The target is Avd, a diversity-generating retroelement protein from Burkholderiales.

Target sequence: MSTAARPNVSAVEAMYQFVLWLVPVLDGMPRSQKFLLGDRIQTTAMDVLDHLIEAAYSRERAALLRHANLGLEKLRFWMRMSKDLKLIDFKRYEHAARCIDDVGRQVGGWLKSNRPAGTTTPDAGADHAPPT

Starting minibinder: GPVEEAVAWAAYVVKVALKYGSYDKDELIDAYVDDFRKEYPDKPHDLDEVRRRLEKEFTEIFANQ

Structure prediction before any mutation:
Amino acid sequence: MSTAARPNVSAVEAMYQFVLWLVPVLDGMPRSQKFLLGDRIQTTAMDVLDHLIEAAYSRERAALLRHANLGLEKLRFWMRMSKDLKLIDFKRYEHAARCIDDVGRQVGGWLKSNRPAGTTTPDAGADHAPPT
Amino acid sequence: GPVEEAVAWAAYVVKVALKYGSYDKDELIDAYVDDFRKEYPDKPHDLDEVRRRLEKEFTEIFANQ
């Protein structure tokens, strides 16, 4: 079992790398900006990571992955608001948007891999599905 | 100047933020005064004026919630 593939680790790893970048960025904000938006952004990001980690060890992971997707949509909205209010620069916003999109793609692929058993005989083209 | 600009910007941002969350007025004032102190360490005499203006602006902003 040591060589058995773990549940879609790439989503967890993508989110972990985003949090590693994000937390120092938020910690470096002026106190007012951290208080207004930064703390909420950080809490939501950690909640997404928590849900993805739990999904990696859960047989019934679909709800956890949907909650992670909701958190990603909140992060997308609040990063856009931070940019519009000039609380972060465009370069940081653009990077965050790319990271959130990447995690979203990984979560979407993971959700597709949880299809009911009746979908076990797809065409060969299904093996070219987006990353899980 | 720096005092007027900092207060006007804070008022604008806080008006927007209050549409989406709840905040303690006095903690926000303290945070903005602290930010001004760090950004303009050469203007310590302006800190009382910044606080006074923030108190006036935020009292009105929060009363309209």

Every structure and every verdict on binding here comes from computation, not from experiment.

The first variant gives the binder asparagine in place of Trp9, isoleucine in place of Val13 and alanine in place of Val16. Together they are predicted to be harmful, so the starting design remains the parent sequence, the best so far and the basis for each new variant. All three sit in helix 1, where Trp9 and Val16 rest against the target's Leu85 and Val13 grazes its Leu36. The variant has no reliable docking position, perhaps because less nonpolar surface covers Leu85.

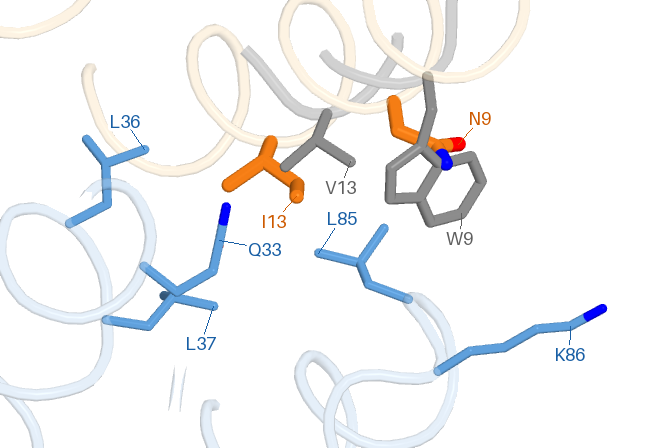
Isoleucine in place of Val13 and asparagine in place of Trp9, with old side chains gray, new ones orange and target residues, including Leu36, Leu85 and Lys86, blue. Here and below, any dashes link polar atoms that lie close in one sampled model; the text counts only contacts that most of the models share.

Threonine in place of Glu27, glycine in place of Ala31 and glutamate in place of Asp34 are predicted to be very harmful as a set. In the parent sequence, this stretch of helix 2 lays Glu27 against the target's Phe35 and Ala31 against its Arg31 and Ser32. Glycine may loosen both that fit and the helix, though the variant's placement is too uncertain to tell.

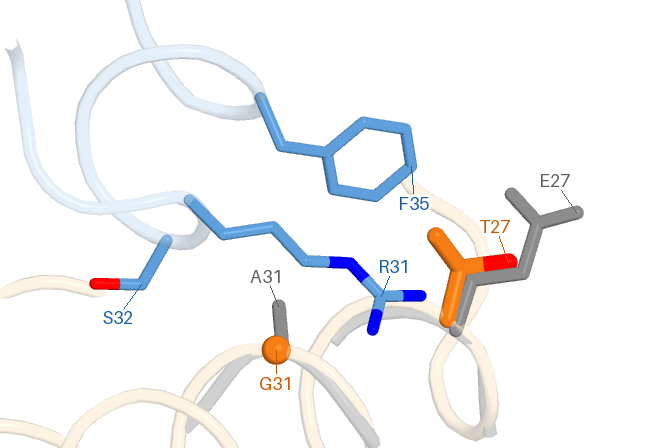
Glycine in place of Ala31 and threonine in place of Glu27, overlaid on the parent's pose beside target Arg31, Ser32 and Phe35.

Tyrosine in place of Asp30 is predicted to be harmful. This helix 2 aspartate only brushes the target's Arg31, yet the modelled complex becomes uncertain without it. Opposite charges attract without close packing, so losing the acid may matter.

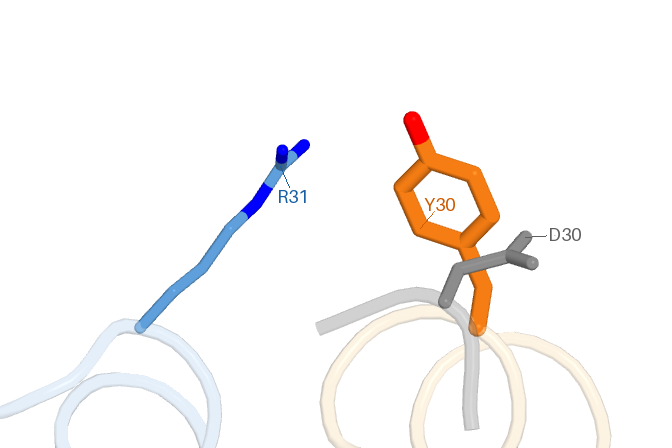
Tyrosine in place of Asp30, near target Arg31.

On its own, isoleucine in place of Val13 is predicted to be harmful. The valine makes only glancing contact with the target's Leu36, and the slightly larger side chain yields no dependable binding mode. The contacts do not explain why.

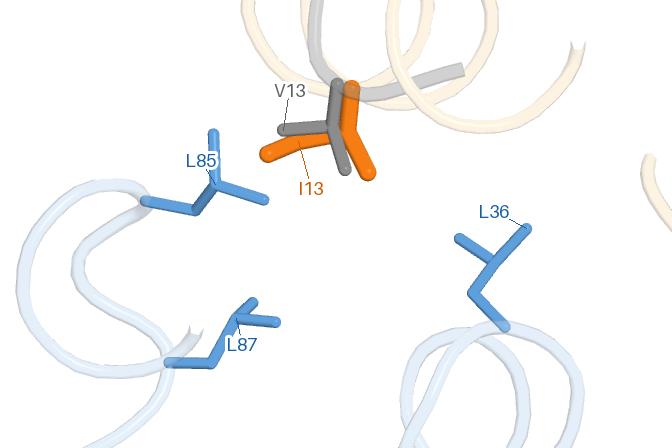
Isoleucine in place of Val13, with target Leu36, Leu85 and Leu87.

Putting glutamine in place of Trp9 is predicted to be harmful. The tryptophan lies against the target's Leu85 and Lys86, and with glutamine the binder finds no settled position. In this parent sequence, a smaller polar side chain probably cannot make up for the broad ring.

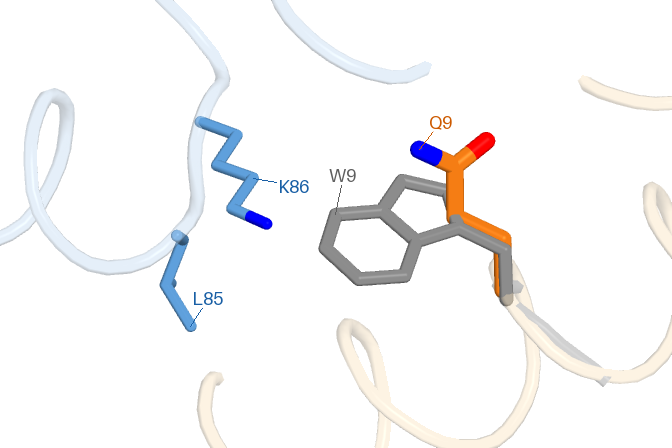
Glutamine in place of Trp9, overlaid on the parent's pose beside target Leu85 and Lys86.

A variant with asparagine in place of Val16 and glutamate in place of both Pro44 and His45 is predicted to be harmful. Val16 touches the target's Leu85, while the other two, in helix 3, make no lasting contact. A polar amide facing leucine could account for the uncertain docking, but effects on the binder's fold or charge cannot be excluded.

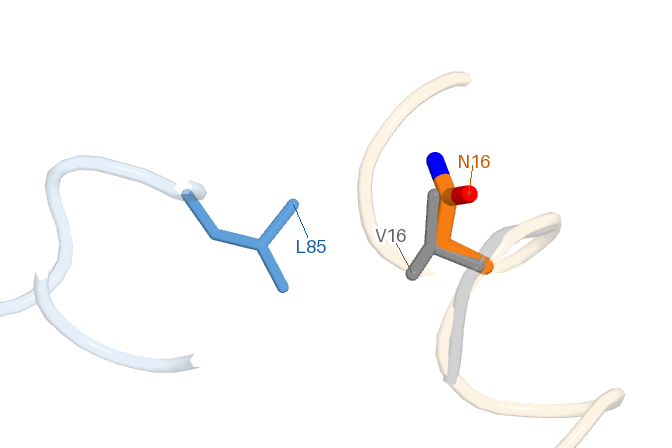
Asparagine in place of Val16, superimposed on the parent's pose next to target Leu85.

Tyrosine in place of Asp34 is predicted to be harmless, but brings no clear gain and is not kept. The aspartate, in helix 2, skims the target's Arg31, whereas the ring settles against it. The added packing may roughly offset the lost charge attraction.

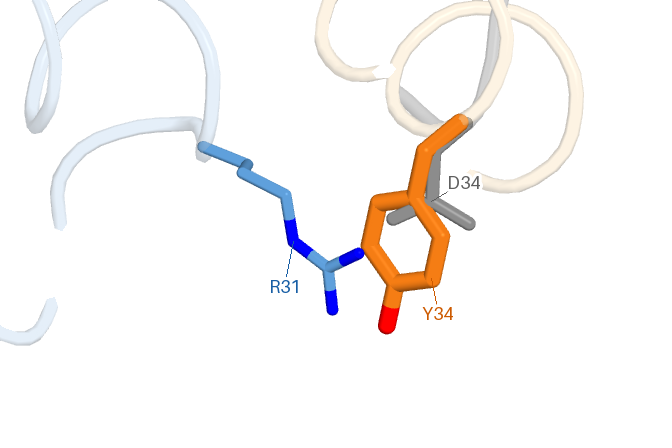
Tyrosine in place of Asp34, beside target Arg31.

With glutamine in place of Asp30, the effect is predicted to be very harmful. A neutral amide replaces the acid at the fringe of the target's Arg31, and no trustworthy complex emerges. This fits a role for negative charge, although so light a contact does not explain the size of the loss.

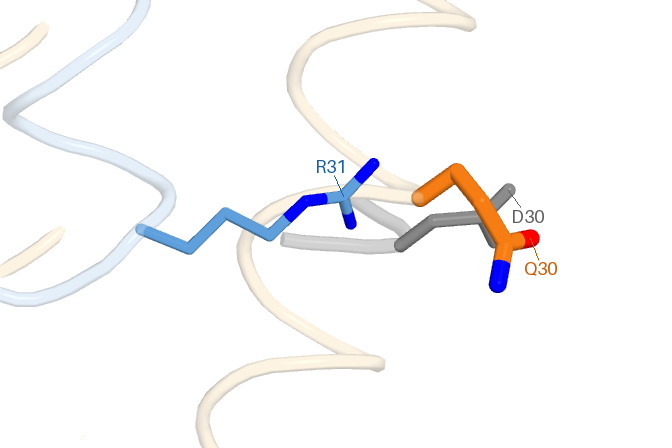
Glutamine in place of Asp30, with target Arg31.

Combining histidine in place of Ala31, glutamate in place of Asp34 and tryptophan in place of Asp35 is predicted to be severely harmful. The binder's Asp35 nestles against the target's Pro30 and Arg31, hydrogen bonding to the backbone of Arg31 and Ser32 and to the serine side chain. A small carboxylate suits such a site at the start of a target helix. Tryptophan is unlikely to reproduce those bonds, and histidine may crowd the neighbouring space, but the variant cannot be placed reliably.

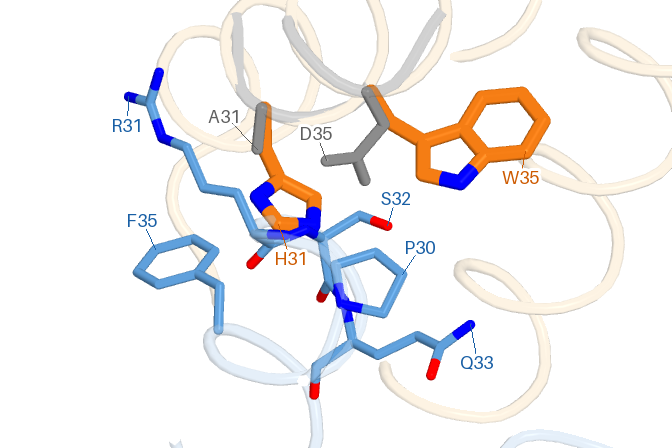
Tryptophan in place of Asp35 and histidine in place of Ala31, overlaid on the parent's pose near target Pro30, Arg31, Ser32 and Phe35.

Methionine in place of Tyr23, asparagine in place of Leu28 and tyrosine in place of Asp35 make a variant that is predicted to be very harmful. Tyr23, in the binder's loop, and Leu28, in helix 2, both cover the target's Phe35 and Leu36, and Tyr23 also hydrogen bonds to the Leu36 backbone. Docking becomes unclear, plausibly because this hydrophobic cluster and the Asp35 bonds are disturbed at once.

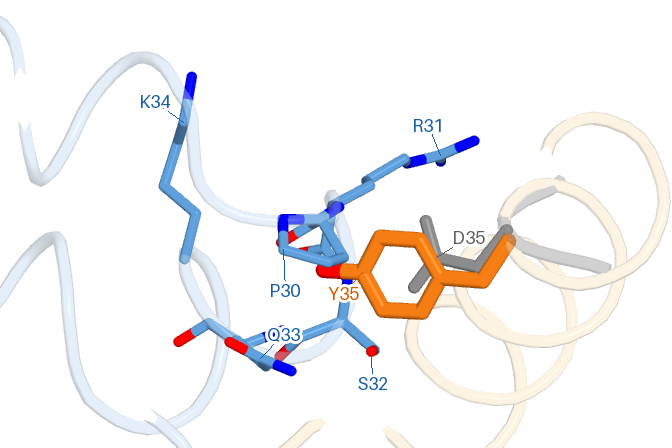
Tyrosine in place of Asp35, superimposed on the parent's pose along target Pro30 to Lys34.

Lysine in place of Tyr20 is predicted to be strongly harmful. The tyrosine, in helix 1, sets its ring against the target's Phe77 and Met81 while its backbone hydrogen bonds to the target's Arg40. Lysine gives no convincing complex, and its flexible, charged side chain seems a poor match for that nonpolar patch.

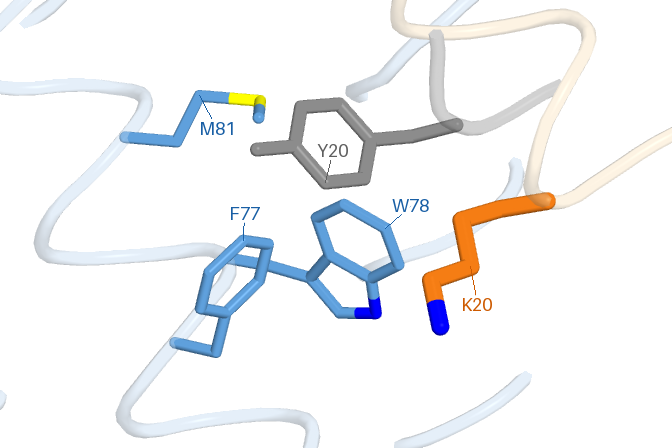
Lysine in place of Tyr20, with target Phe77, Trp78 and Met81.

Arginine in place of Asp30 is a swap predicted to be very harmful. It reverses the charge close to the target's Arg31, and the binder's position becomes ill-defined. Repulsion may contribute, but neutral replacements also fare badly, so the missing aspartate is the common factor.

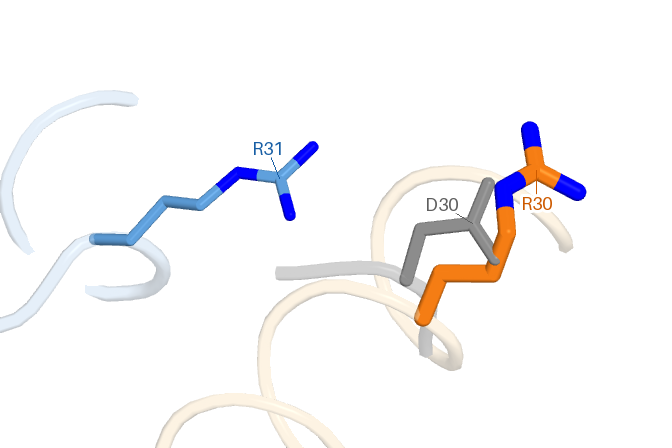
Arginine in place of Asp30, near target Arg31.

Taken alone, glutamate in place of Asp34 is predicted to be harmful. It preserves the charge beside the target's Arg31 and adds just one methylene, yet leaves no well-defined complex. Since tyrosine is tolerated here, neither charge nor bulk offers a simple explanation.

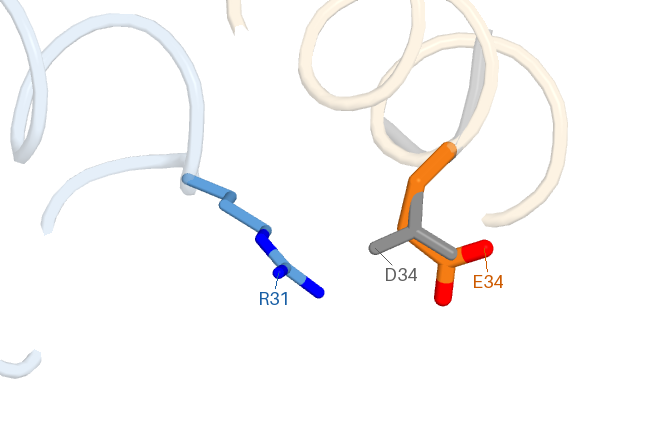
Glutamate in place of Asp34, next to target Arg31.

Introducing aspartate in place of Tyr20 is predicted to be severely harmful. The short acid has no ring to offer the target's Phe77 and Met81, and the binder does not dock reliably. With either charge faring badly, the position appears to need a large, mostly nonpolar side chain.

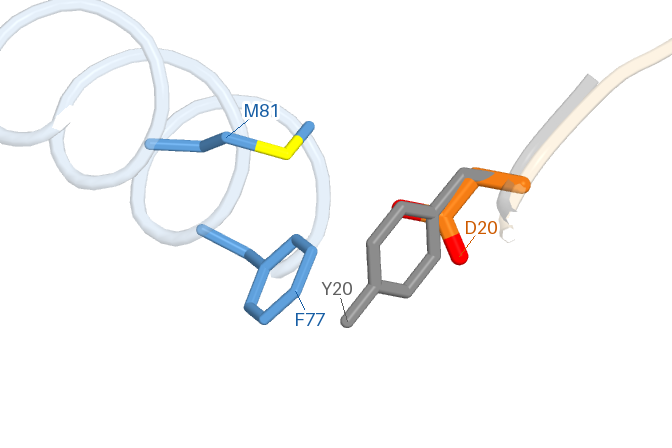
Aspartate in place of Tyr20, overlaid on the parent's pose beside target Phe77 and Met81.

Proline in place of Asp30, lysine in place of Ala31 and asparagine in place of Tyr32 are together predicted to be harmful. In the parent sequence, Tyr32 spans the target's Ser32 and Leu36, and Ala31 sits against its Arg31 and Ser32. Proline could distort helix 2, lysine could repel the arginine, and asparagine gives up the ring. The uncertain model cannot separate these effects.

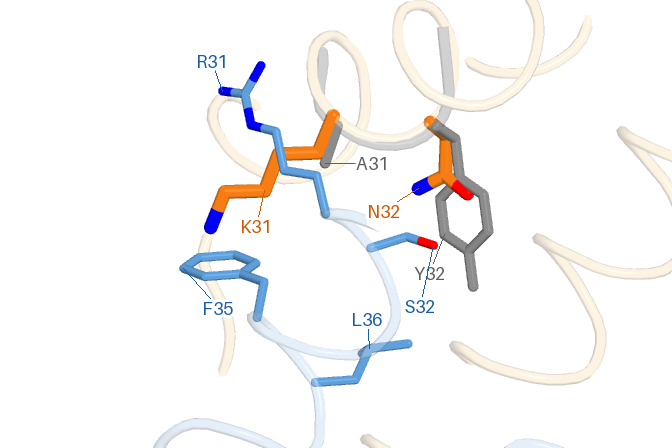
Lysine in place of Ala31 and asparagine in place of Tyr32, overlaid on the parent's pose with target Arg31, Ser32, Phe35 and Leu36.

A variant with glutamine in place of Trp9, valine in place of Ala17 and tyrosine in place of Glu27 is predicted to be helpful, and it becomes the parent sequence. Where Ala17, in helix 1, hardly reaches the target's Leu36, valine meets Leu36, Leu37 and Arg40, apparently filling spare room. Tyr27 keeps the contact with the target's Phe35, now ring against ring, while Gln9 only grazes the target's Leu85.

Nearby contacts shift too. Binder Tyr12 moves from target Leu85 to Met81, and binder Val13 and Val16 pick up target Leu36 and Trp78, respectively. Binder Tyr20 lets go of Met81, and Tyr23 loses its bond to the Leu36 backbone. No single swap can take the credit, and the glutamine, unfavorable by itself, may simply be carried by the others.

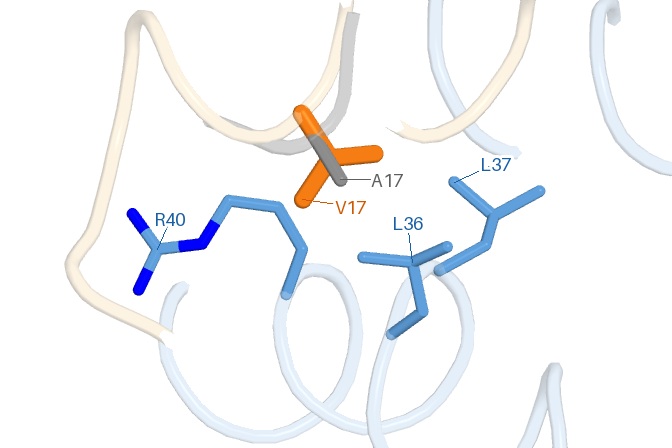
Valine in place of Ala17, with the previous binder overlaid on the new pose near target Leu36, Leu37 and Arg40.

Lysine in place of Tyr12 is predicted to be very helpful and joins the parent sequence. The tyrosine leans on the target's Met81, whereas lysine merely brushes its Leu85, so the benefit seems to arise elsewhere in helix 1. Binder Gln9 now hydrogen bonds to the Leu85 backbone, and binder Val13 leaves target Leu36 for Leu85 and Leu87. Binder Val16 and Tyr20 give up packing against target Trp78 and Arg40, respectively. Removing the bulky ring may let the helix seat itself better.

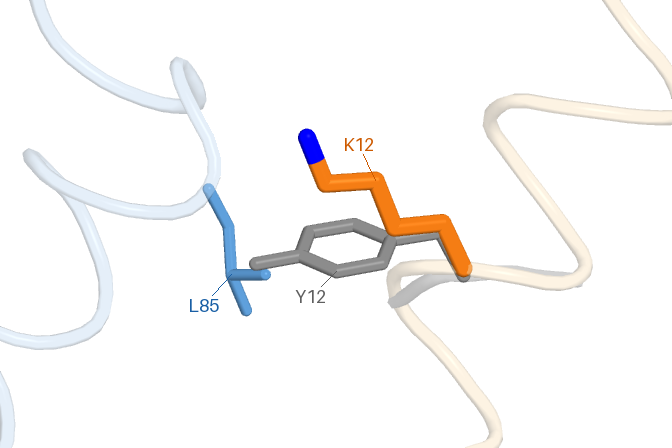
Lysine in place of Tyr12, with the previous binder overlaid on the new pose beside target Leu85.

Glutamate in place of Lys12, leucine in place of Tyr20 and phenylalanine in place of Tyr23 are predicted to be very harmful in combination, and are not kept. In the parent sequence, Tyr20 reaches the target's Phe77, Trp78 and Met81 and bonds through its backbone to Arg40, but leucine retains only Met81. Phe23 still covers the target's Phe35 and Leu36 but, lacking a hydroxyl, loses the bond to the Leu36 backbone that Tyr23 makes again in this parent. Glu12 has no stable contact, and binder Gln9 and Val13 lose their hold around target Leu85. A new salt bridge from binder Asp30 to target Arg31 evidently does not compensate.

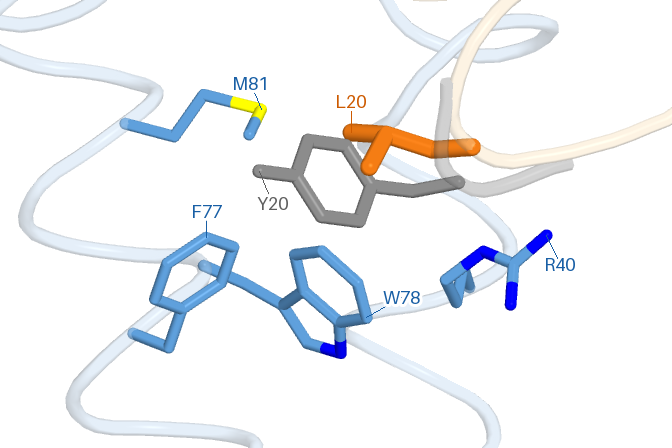
Leucine in place of Tyr20, with target Arg40, Phe77, Trp78 and Met81.

Combining isoleucine in place of Val13, tryptophan in place of Tyr20 and aspartate in place of Tyr27 is predicted to be harmful, so the parent sequence stands. Tryptophan preserves the contacts of Tyr20, and Asp27 still touches the target's Phe35, though with less nonpolar surface. Ile13 only skims the target's Leu36, Leu85 and Leu87, while binder Gln9 loses its hydrogen bond and binder Val16 parts from target Met81. Isoleucine may unseat helix 1, in keeping with its earlier result alone, but the other swaps could share the blame.

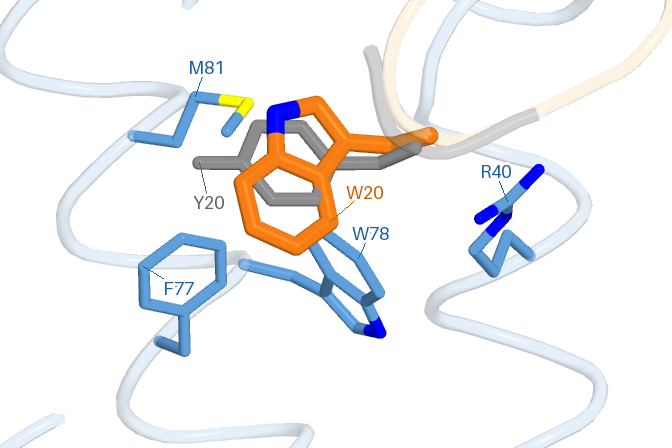
Tryptophan in place of Tyr20, among target Arg40, Phe77, Trp78 and Met81.

The best design overall carries glutamine in place of Trp9, lysine in place of Tyr12, valine in place of Ala17 and tyrosine in place of Glu27. It is predicted to be a large improvement on the start, with a confidently modelled interface.

Final sequence: GPVEEAVAQAAKVVKVVLKYGSYDKDYLIDAYVDDFRKEYPDKPHDLDEVRRRLEKEFTEIFANQ

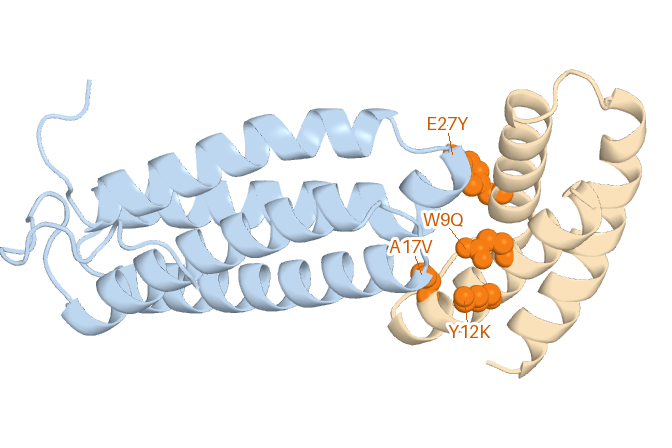
The whole final complex, with the target pale blue, the binder pale orange and the side chains that differ from the start as orange spheres.

Against Avd, the predictions favor compact nonpolar side chains along binder helix 1. Val13 meets the target's Leu85 and Leu87, Val14 its Leu36, Val16 its Met81 and Leu85, and Val17 its Leu36 and Leu37. Position 20 appears to need an aromatic ring for the target's Phe77, Trp78 and Met81. Lysine is much preferred to tyrosine at position 12, and in that setting Gln9 bonds to the target backbone.

In the binder's loop and helix 2, the favored arrangement surrounds the target's Phe35 and Leu36 with Tyr23, Tyr27, Leu28 and Tyr32. Around the target's Arg31 and Ser32, it keeps a small alanine at position 31 and short acids: Asp35 for hydrogen bonds, Asp30 probably for its charge, and Asp34, which forms a salt bridge with Arg31 in the final model.

The clearest things to avoid in the binder, judging by the single-swap predictions, are a charge at position 20, loss of Asp30, isoleucine at 13, glutamate at 34, and glutamine at 9 without the accompanying swaps. Bulky residues at 31 and 35 and small polar ones at 16, 28 and 32 also look unfavorable, though that evidence comes only from combined swaps.